Scientist: The surface covered on this AP2 domain-containing protein includes a pair of tryptophans, polar strands and many basic side chains. Our binder is a helical minibinder of 63 residues.

The target is: MIKDKMHKHLNQVYYSMLARCYDEKHWAYKWYGKRGIGVSDEFSDVAKFRSWAMQNGVEFGLQLDRIDNDKDYSPSNCRWVPEHTNKRNRSDNVKYKGYILRDYLKKLSEENNISFSTLVYRYYRSVKRDDIIVNDETIDDVLLNYKKYDLRQFSKGVDMSGKTIVRDEKGRIVTYY

The starting binder is: MITLDQVLALREDKDLLKGAKEYKKTKDSQVLYEIRKYLNFQFGEDFDSEDVEEFIDIFLFIQ

Folding the sequences together gives this model.
Amino acid sequence: MIKDKMHKHLNQVYYSMLARCYDEKHWAYKWYGKRGIGVSDEFSDVAKFRSWAMQNGVEFGLQLDRIDNDKDYSPSNCRWVPEHTNKRNRSDNVKYKGYILRDYLKKLSEENNISFSTLVYRYYRSVKRDDIIVNDETIDDVLLNYKKYDLRQFSKGVDMSGKTIVRDEKGRIVTYY
Amino acid sequence: MITLDQVLALREDKDLLKGAKEYKKTKDSQVLYEIRKYLNFQFGEDFDSEDVEEFIDIFLFIQ
């Protein structure tokens, strides 16, 4: 049965939750424990957490989410949410020569021995420029012959030192220029 | 949709770098989700999982 796989999965979810809240070395600690986010007594051990999860709609593919991101993990503040895909208004669902953009970039990557990340970089940098027309007629040239469109040499360590980052009172980036 | 300016704005975030590397190593969907929440918070947008994967790829590439 799938019971053993779900048991193992819920253990991983539980201990990852504890690490975010209580392990100062965890990569997400500054977003959780540093902010004072903790875990309620109702989730005091993994068996209680698993029981709650099983009774509250856990399925494979769902992520643990807090309803109020400023409050603790607790039965009243936790839910299981699906992977988010906003297909109704996504511009990257636009077809390029019969492909979804991401699939097209992967195809080009394999055909031309250029890393996928390089092609993603070239695409996103080019679509922000007013002096480059990116459409079905030009996109291959822009992606594959990028040297003629790159006004600066591409280099590791692109520097943001000339940009000003504006943040709100919660530390969120509002804009940059 | 992500922009290069958004990736560059977070270039020096060492905790995000650790999370991005963990995702590439493990492909744990909870890690991807936690990164998504962070990016949504930072930029006030509603990125989807594919946007976040692209962000991670570019972010790691420019390190």

Colleague: Structures and binding outcomes alike are computed, and none has been tested experimentally. Each mutant is compared with the parent, the best design so far.

Scientist: Is a binder with Q30N and D46E something I'd regret ordering?

Colleague: Probably; predicted binding gets far worse. In the parent, Q30 on helix 3 hydrogen-bonds to the backbone of target L64, and loop residue D46 to target H84. The mutant has no reliable pose. Both replacements keep their chemistry but change length, so reach may matter at either site.

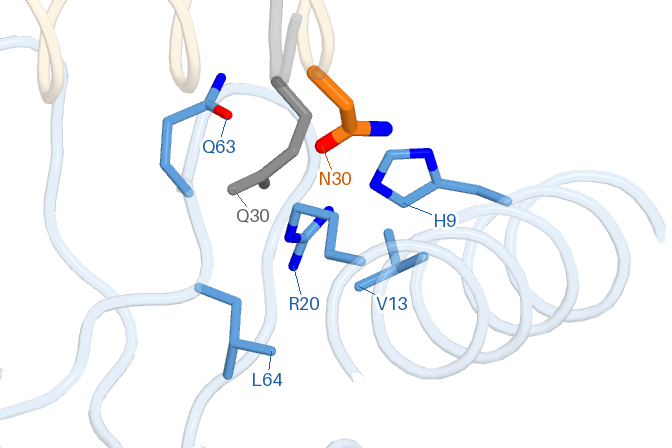
Q30N near target Q63 and L64, with the old side chain gray, the new orange and target residues blue. Here and below, any dashes link polar atoms that lie close in one sampled model; only those that persist from model to model count as bonds in the text.

Scientist: How do S29L and D46Y alter recognition of the target?

Colleague: Modelled recognition worsens. Small polar side chains that hydrogen-bond to target Q63 and H84, respectively, become bulky ones. Placement turns uncertain, and neither replacement can be blamed alone.

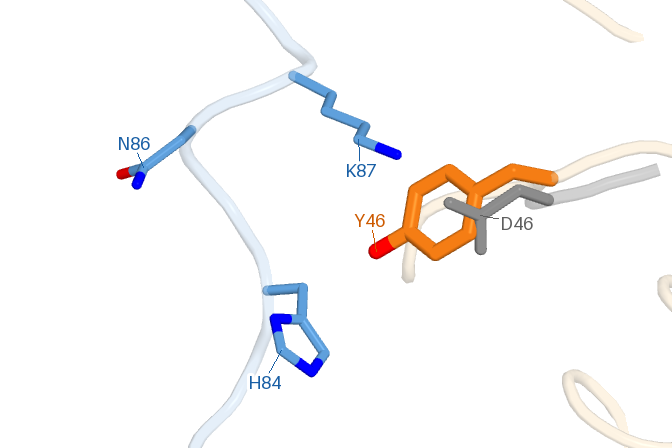
D46Y beside target H84, N86 and K87.

Scientist: Characterise the binding outcome of F41A with D57S.

Colleague: Essentially unchanged predicted binding. Helix 3 loses F41's packing against target K170 and R172, and helix 4 loses D57's marginal contacts. Binder E50 and D51 also lose salt bridges to target R102. The contacts don't explain why this costs so little.

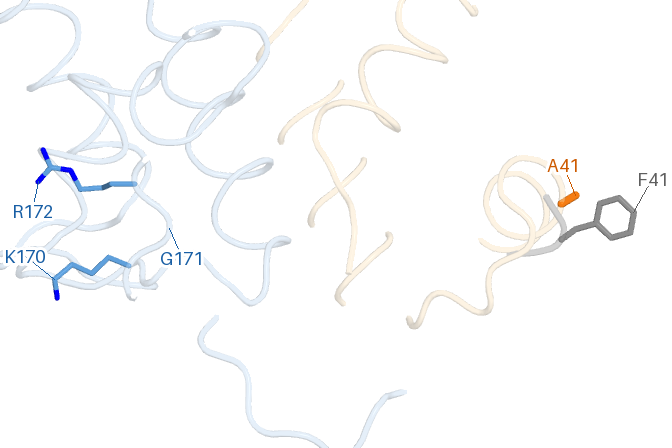
F41A beside target K170 and R172.

Scientist: Would I regret ordering Y33H?

Colleague: No, it improves predicted binding and is carried forward. On helix 3, histidine keeps tyrosine's packing against target Q63 and D65 and its hydrogen bond to D65, but leaves target V81. Binder S29 gains packing against target Q63. The smaller polar ring may fit these strands better.

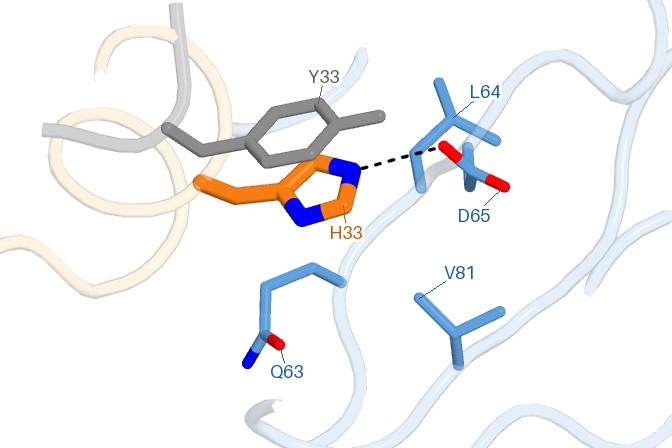
Y33H beside target Q63, D65 and V81.

Scientist: What does I35S do to recognition?

Colleague: Recognition is predicted to worsen. I35 on helix 3 rests against target W27, which serine only grazes. That broad ring probably needs a larger hydrophobic partner.

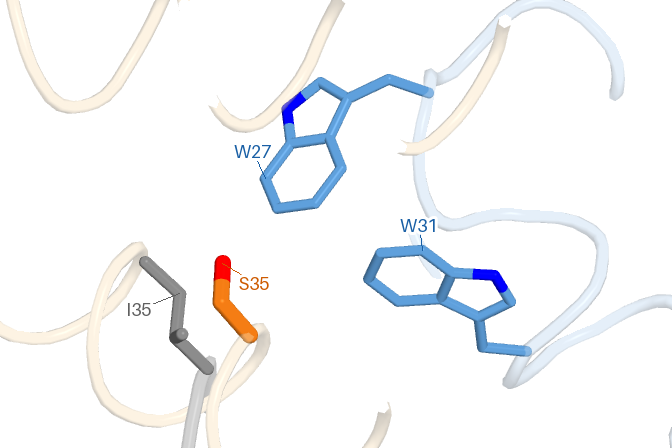
I35S beside target W27 and W31.

Scientist: Characterise the outcome of L4W.

Colleague: About the same computed binding, so leucine stays. L4 on helix 1 just brushes target Y124, whereas tryptophan lies against target Y121, Y124 and K128. Extra contact brings no evident benefit here.

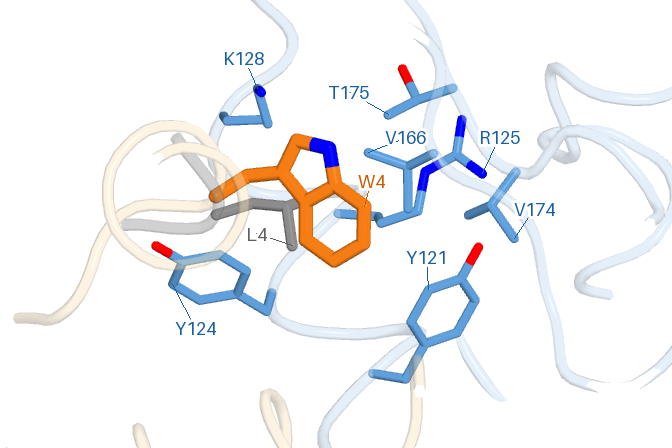
L4W near target Y121, Y124 and K128, with the old binder laid onto the new pose.

Scientist: Is Y38V an order I'd regret?

Colleague: No, predicted binding improves greatly, making this the parent. Y38 on helix 3 packs against target W31, while valine meets both W27 and W31. The pose shifts, bringing binder D13 and D15 against W31 and binder E34 against W27. A compact hydrophobic side chain may let the binder settle around both tryptophans.

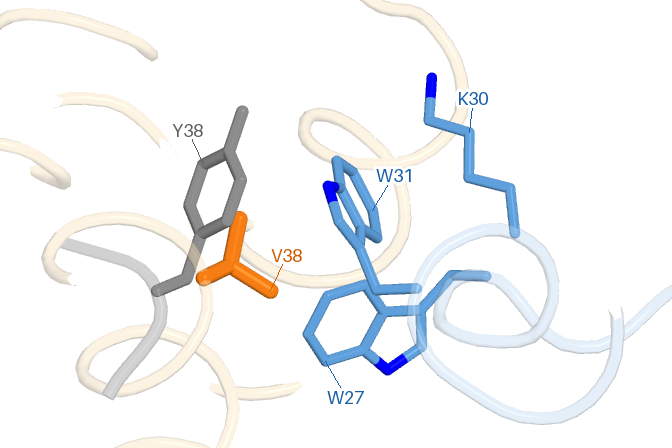
Y38V beside target W27, K30 and W31.

Scientist: How does Q30H alter recognition?

Colleague: It worsens sharply in the model. Histidine contacts target H9 and hydrogen-bonds to target Q63, but loses glutamine's bond to the target L64 backbone. The binder shifts, and its D15 and E22 lose contact with target W27. Glutamine may help hold the interface in register.

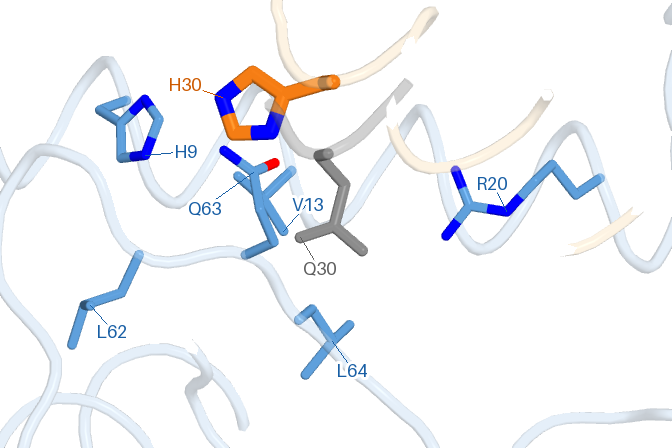
Q30H beside target H9, Q63 and L64.

Scientist: Describe the binding outcome of D15I.

Colleague: Severely impaired predicted binding. D15 on helix 2 sits against both target tryptophans and forms a salt bridge with target K30. Isoleucine cannot pair with that charge, which may be why no dependable pose emerges.

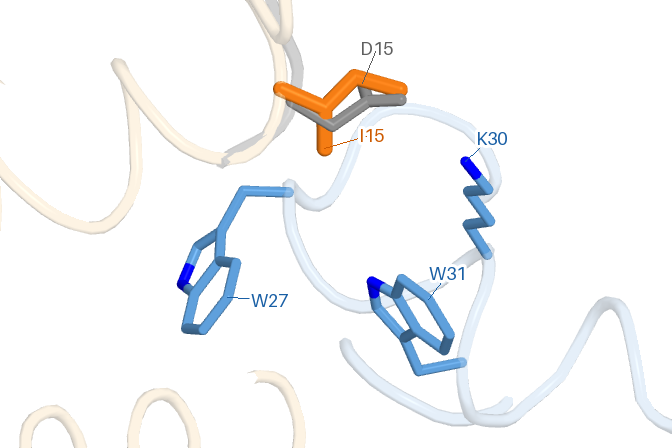
D15I beside target W27, K30 and W31.

Scientist: Would I regret D13Q?

Colleague: Not really; expected binding is about unchanged, and the parent stays. Loop residue D13 pairs with target K30 and lies against W31, while glutamine only skims them. Binder D15 loses its K30 salt bridge too, so charge alone probably doesn't explain the D15I result; shape may also matter.

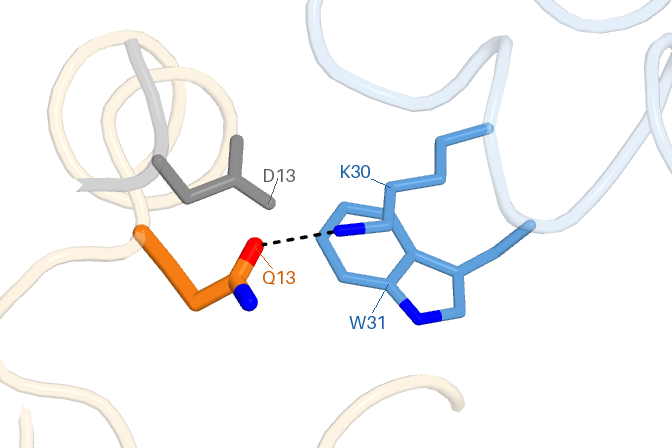
D13Q beside target K30 and W31.

Scientist: How does G19Q affect recognition?

Colleague: Predicted recognition becomes far worse, with no clear pose. G19 on helix 2 lightly touches target W27. Having no side chain, glycine may leave room that glutamine would crowd.

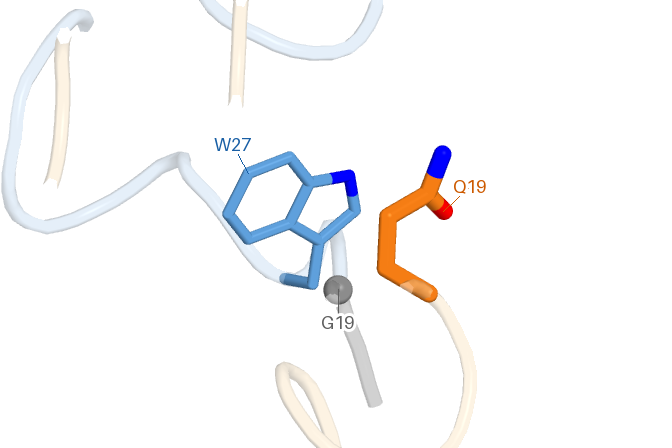
G19Q beside target W27.

Scientist: Characterise I2Y combined with G19Q.

Colleague: Greatly impaired binding is predicted, again without reliable placement. The parent's I2, in the opening loop, only grazes target Y124. Since G19Q alone is so damaging, we learn little about I2Y.

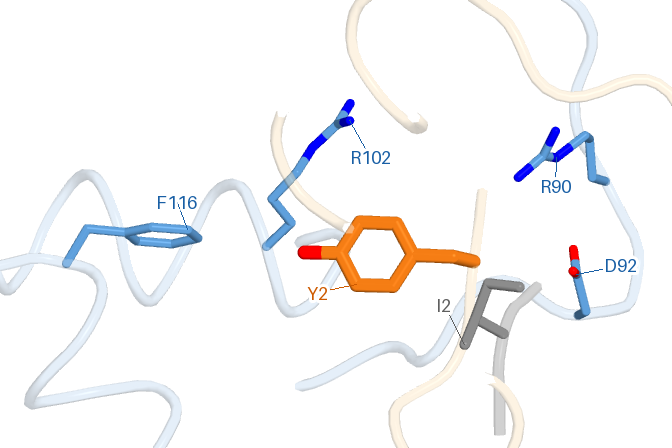
I2Y with target R90, R102 and F116.

Scientist: Would I regret ordering E34W with S49N?

Colleague: Probably; computed binding falls steeply and the pose is uncertain. E34 on helix 3 forms a salt bridge with target R20 and a hydrogen bond with target Y32. S49 on helix 4 bonds backbone to backbone with target H84. Lost charge or added bulk could disrupt these contacts, but the replacements' effects can't be separated.

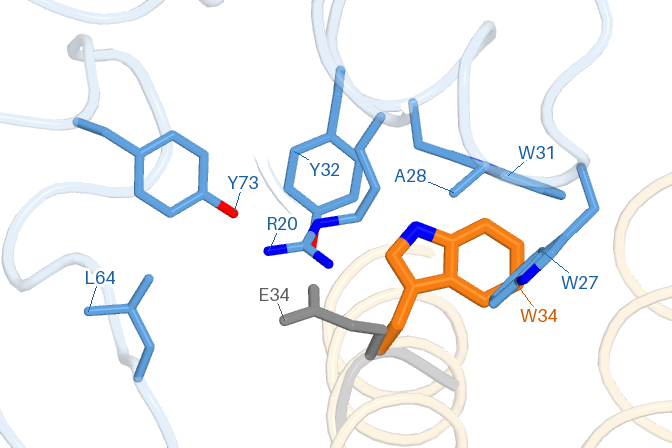
E34W near target R20, W27 and Y32, with the mutant laid onto the parent's pose.

Scientist: How do H33F and D51E change recognition?

Colleague: Modelled recognition worsens. Phenylalanine keeps histidine's packing and reaches target V81, but cannot hydrogen-bond to target D65. On helix 4, D51 has no steady partner, and glutamate merely brushes target R102. The lost bond is a plausible cause, though not an isolated one.

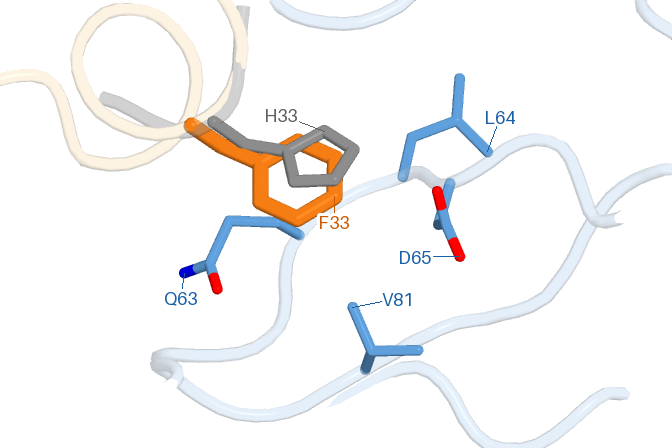
H33F beside target Q63, D65 and V81.

Scientist: Characterise binding with H33Q and K37R.

Colleague: Much poorer predicted binding, with no trustworthy pose. The parent's H33 and K37, a turn apart on helix 3, both engage target D65, and K37 also hydrogen-bonds to target N69. Glutamine stays polar and arginine positive, so geometry probably matters at one or both positions.

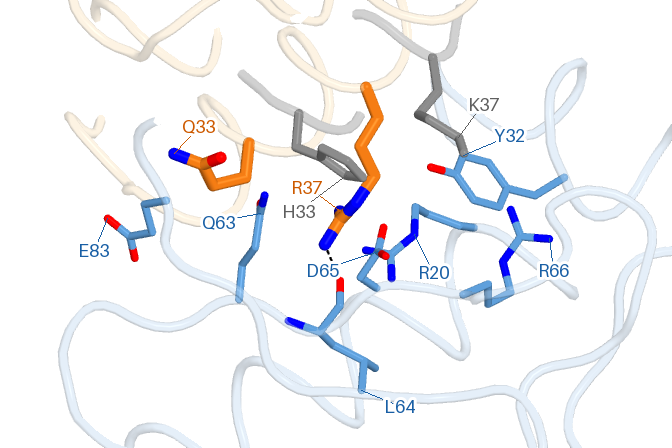
H33Q and K37R near target Q63, D65 and R66.

Scientist: Is T3M with F41Y something I'd regret?

Colleague: No, predicted binding improves, and both are kept. Y41 packs against target W31 and R35, as F41 does in the parent. In the opening loop, M3 grazes target K128, where T3 has no steady contact. The pose shifts, and binder E50 gains a salt bridge with target R102. The local contacts hardly explain the gain, and neither replacement earns sole credit.

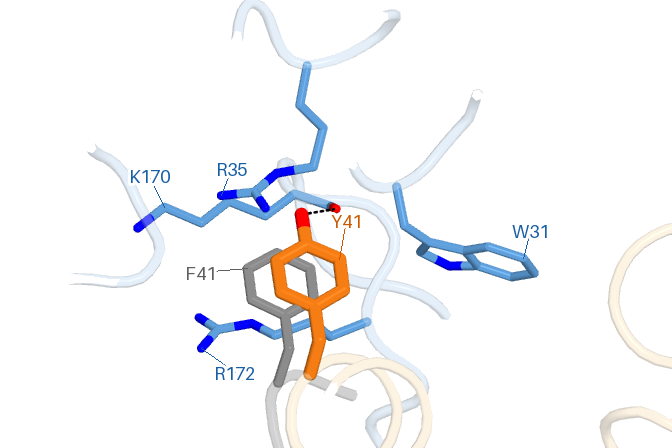
F41Y beside target W31 and R35.

Scientist: How does Q30I alter recognition?

Colleague: It is predicted to worsen. Isoleucine lies against target Q12 and V13 instead of Q63 and L64, and its side chain cannot hydrogen-bond. Binder H33 also loses its bond to target D65. Hydrophobic contact seems a poor substitute for glutamine's backbone bond.

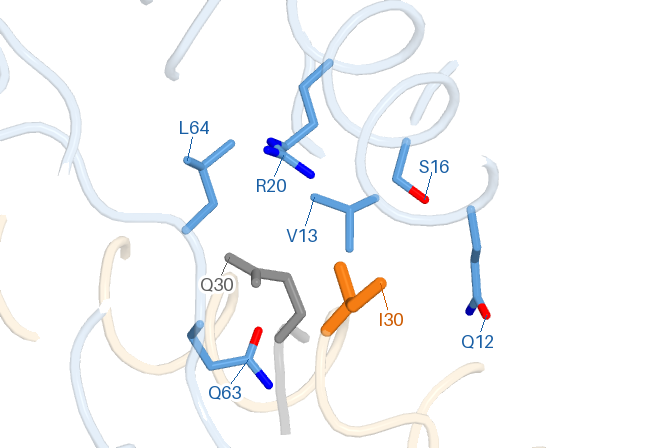
Q30I beside target Q12, V13, Q63 and L64.

Scientist: Which design is best overall?

Colleague: The one carrying T3M, Y33H, Y38V and F41Y. Its interface is confidently modelled, and its predicted binding is far better than the starting binder's.

Its sequence is: MIMLDQVLALREDKDLLKGAKEYKKTKDSQVLHEIRKVLNYQFGEDFDSEDVEEFIDIFLFIQ

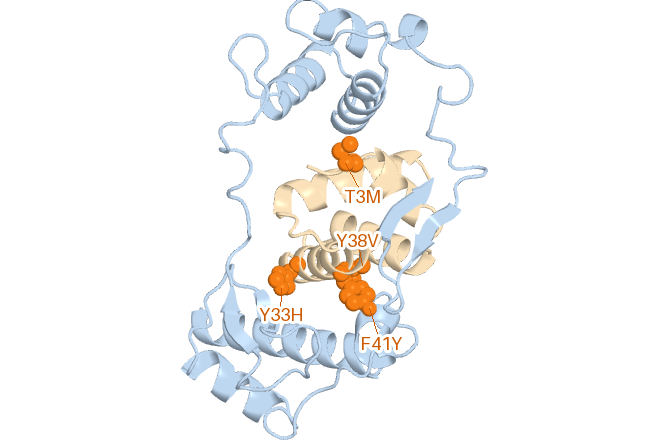
The final complex, with the target pale blue, the binder pale orange and side chains that differ from the start as orange spheres.

Scientist: So what does this target want from a binder?

Colleague: The predictions favor a close fit around target W27 and W31: compact valine at binder position 38, hydrophobic isoleucine at 35, aspartate at 15 and glycine at 19. Along the target's strands, they favor glutamine at binder position 30, reaching the L64 backbone, and histidine at 33, bonding to D65.

They also support keeping the binder's acidic E34, basic K37, small S49 and the M3 and Y41 pair, though that evidence comes from combined replacements. Binder positions 4 and 13 look more tolerant. The models argue against adding bulk at 19, restoring tyrosine at 38, making 35 small and polar, making 15 hydrophobic, or replacing glutamine at 30, even with another polar residue.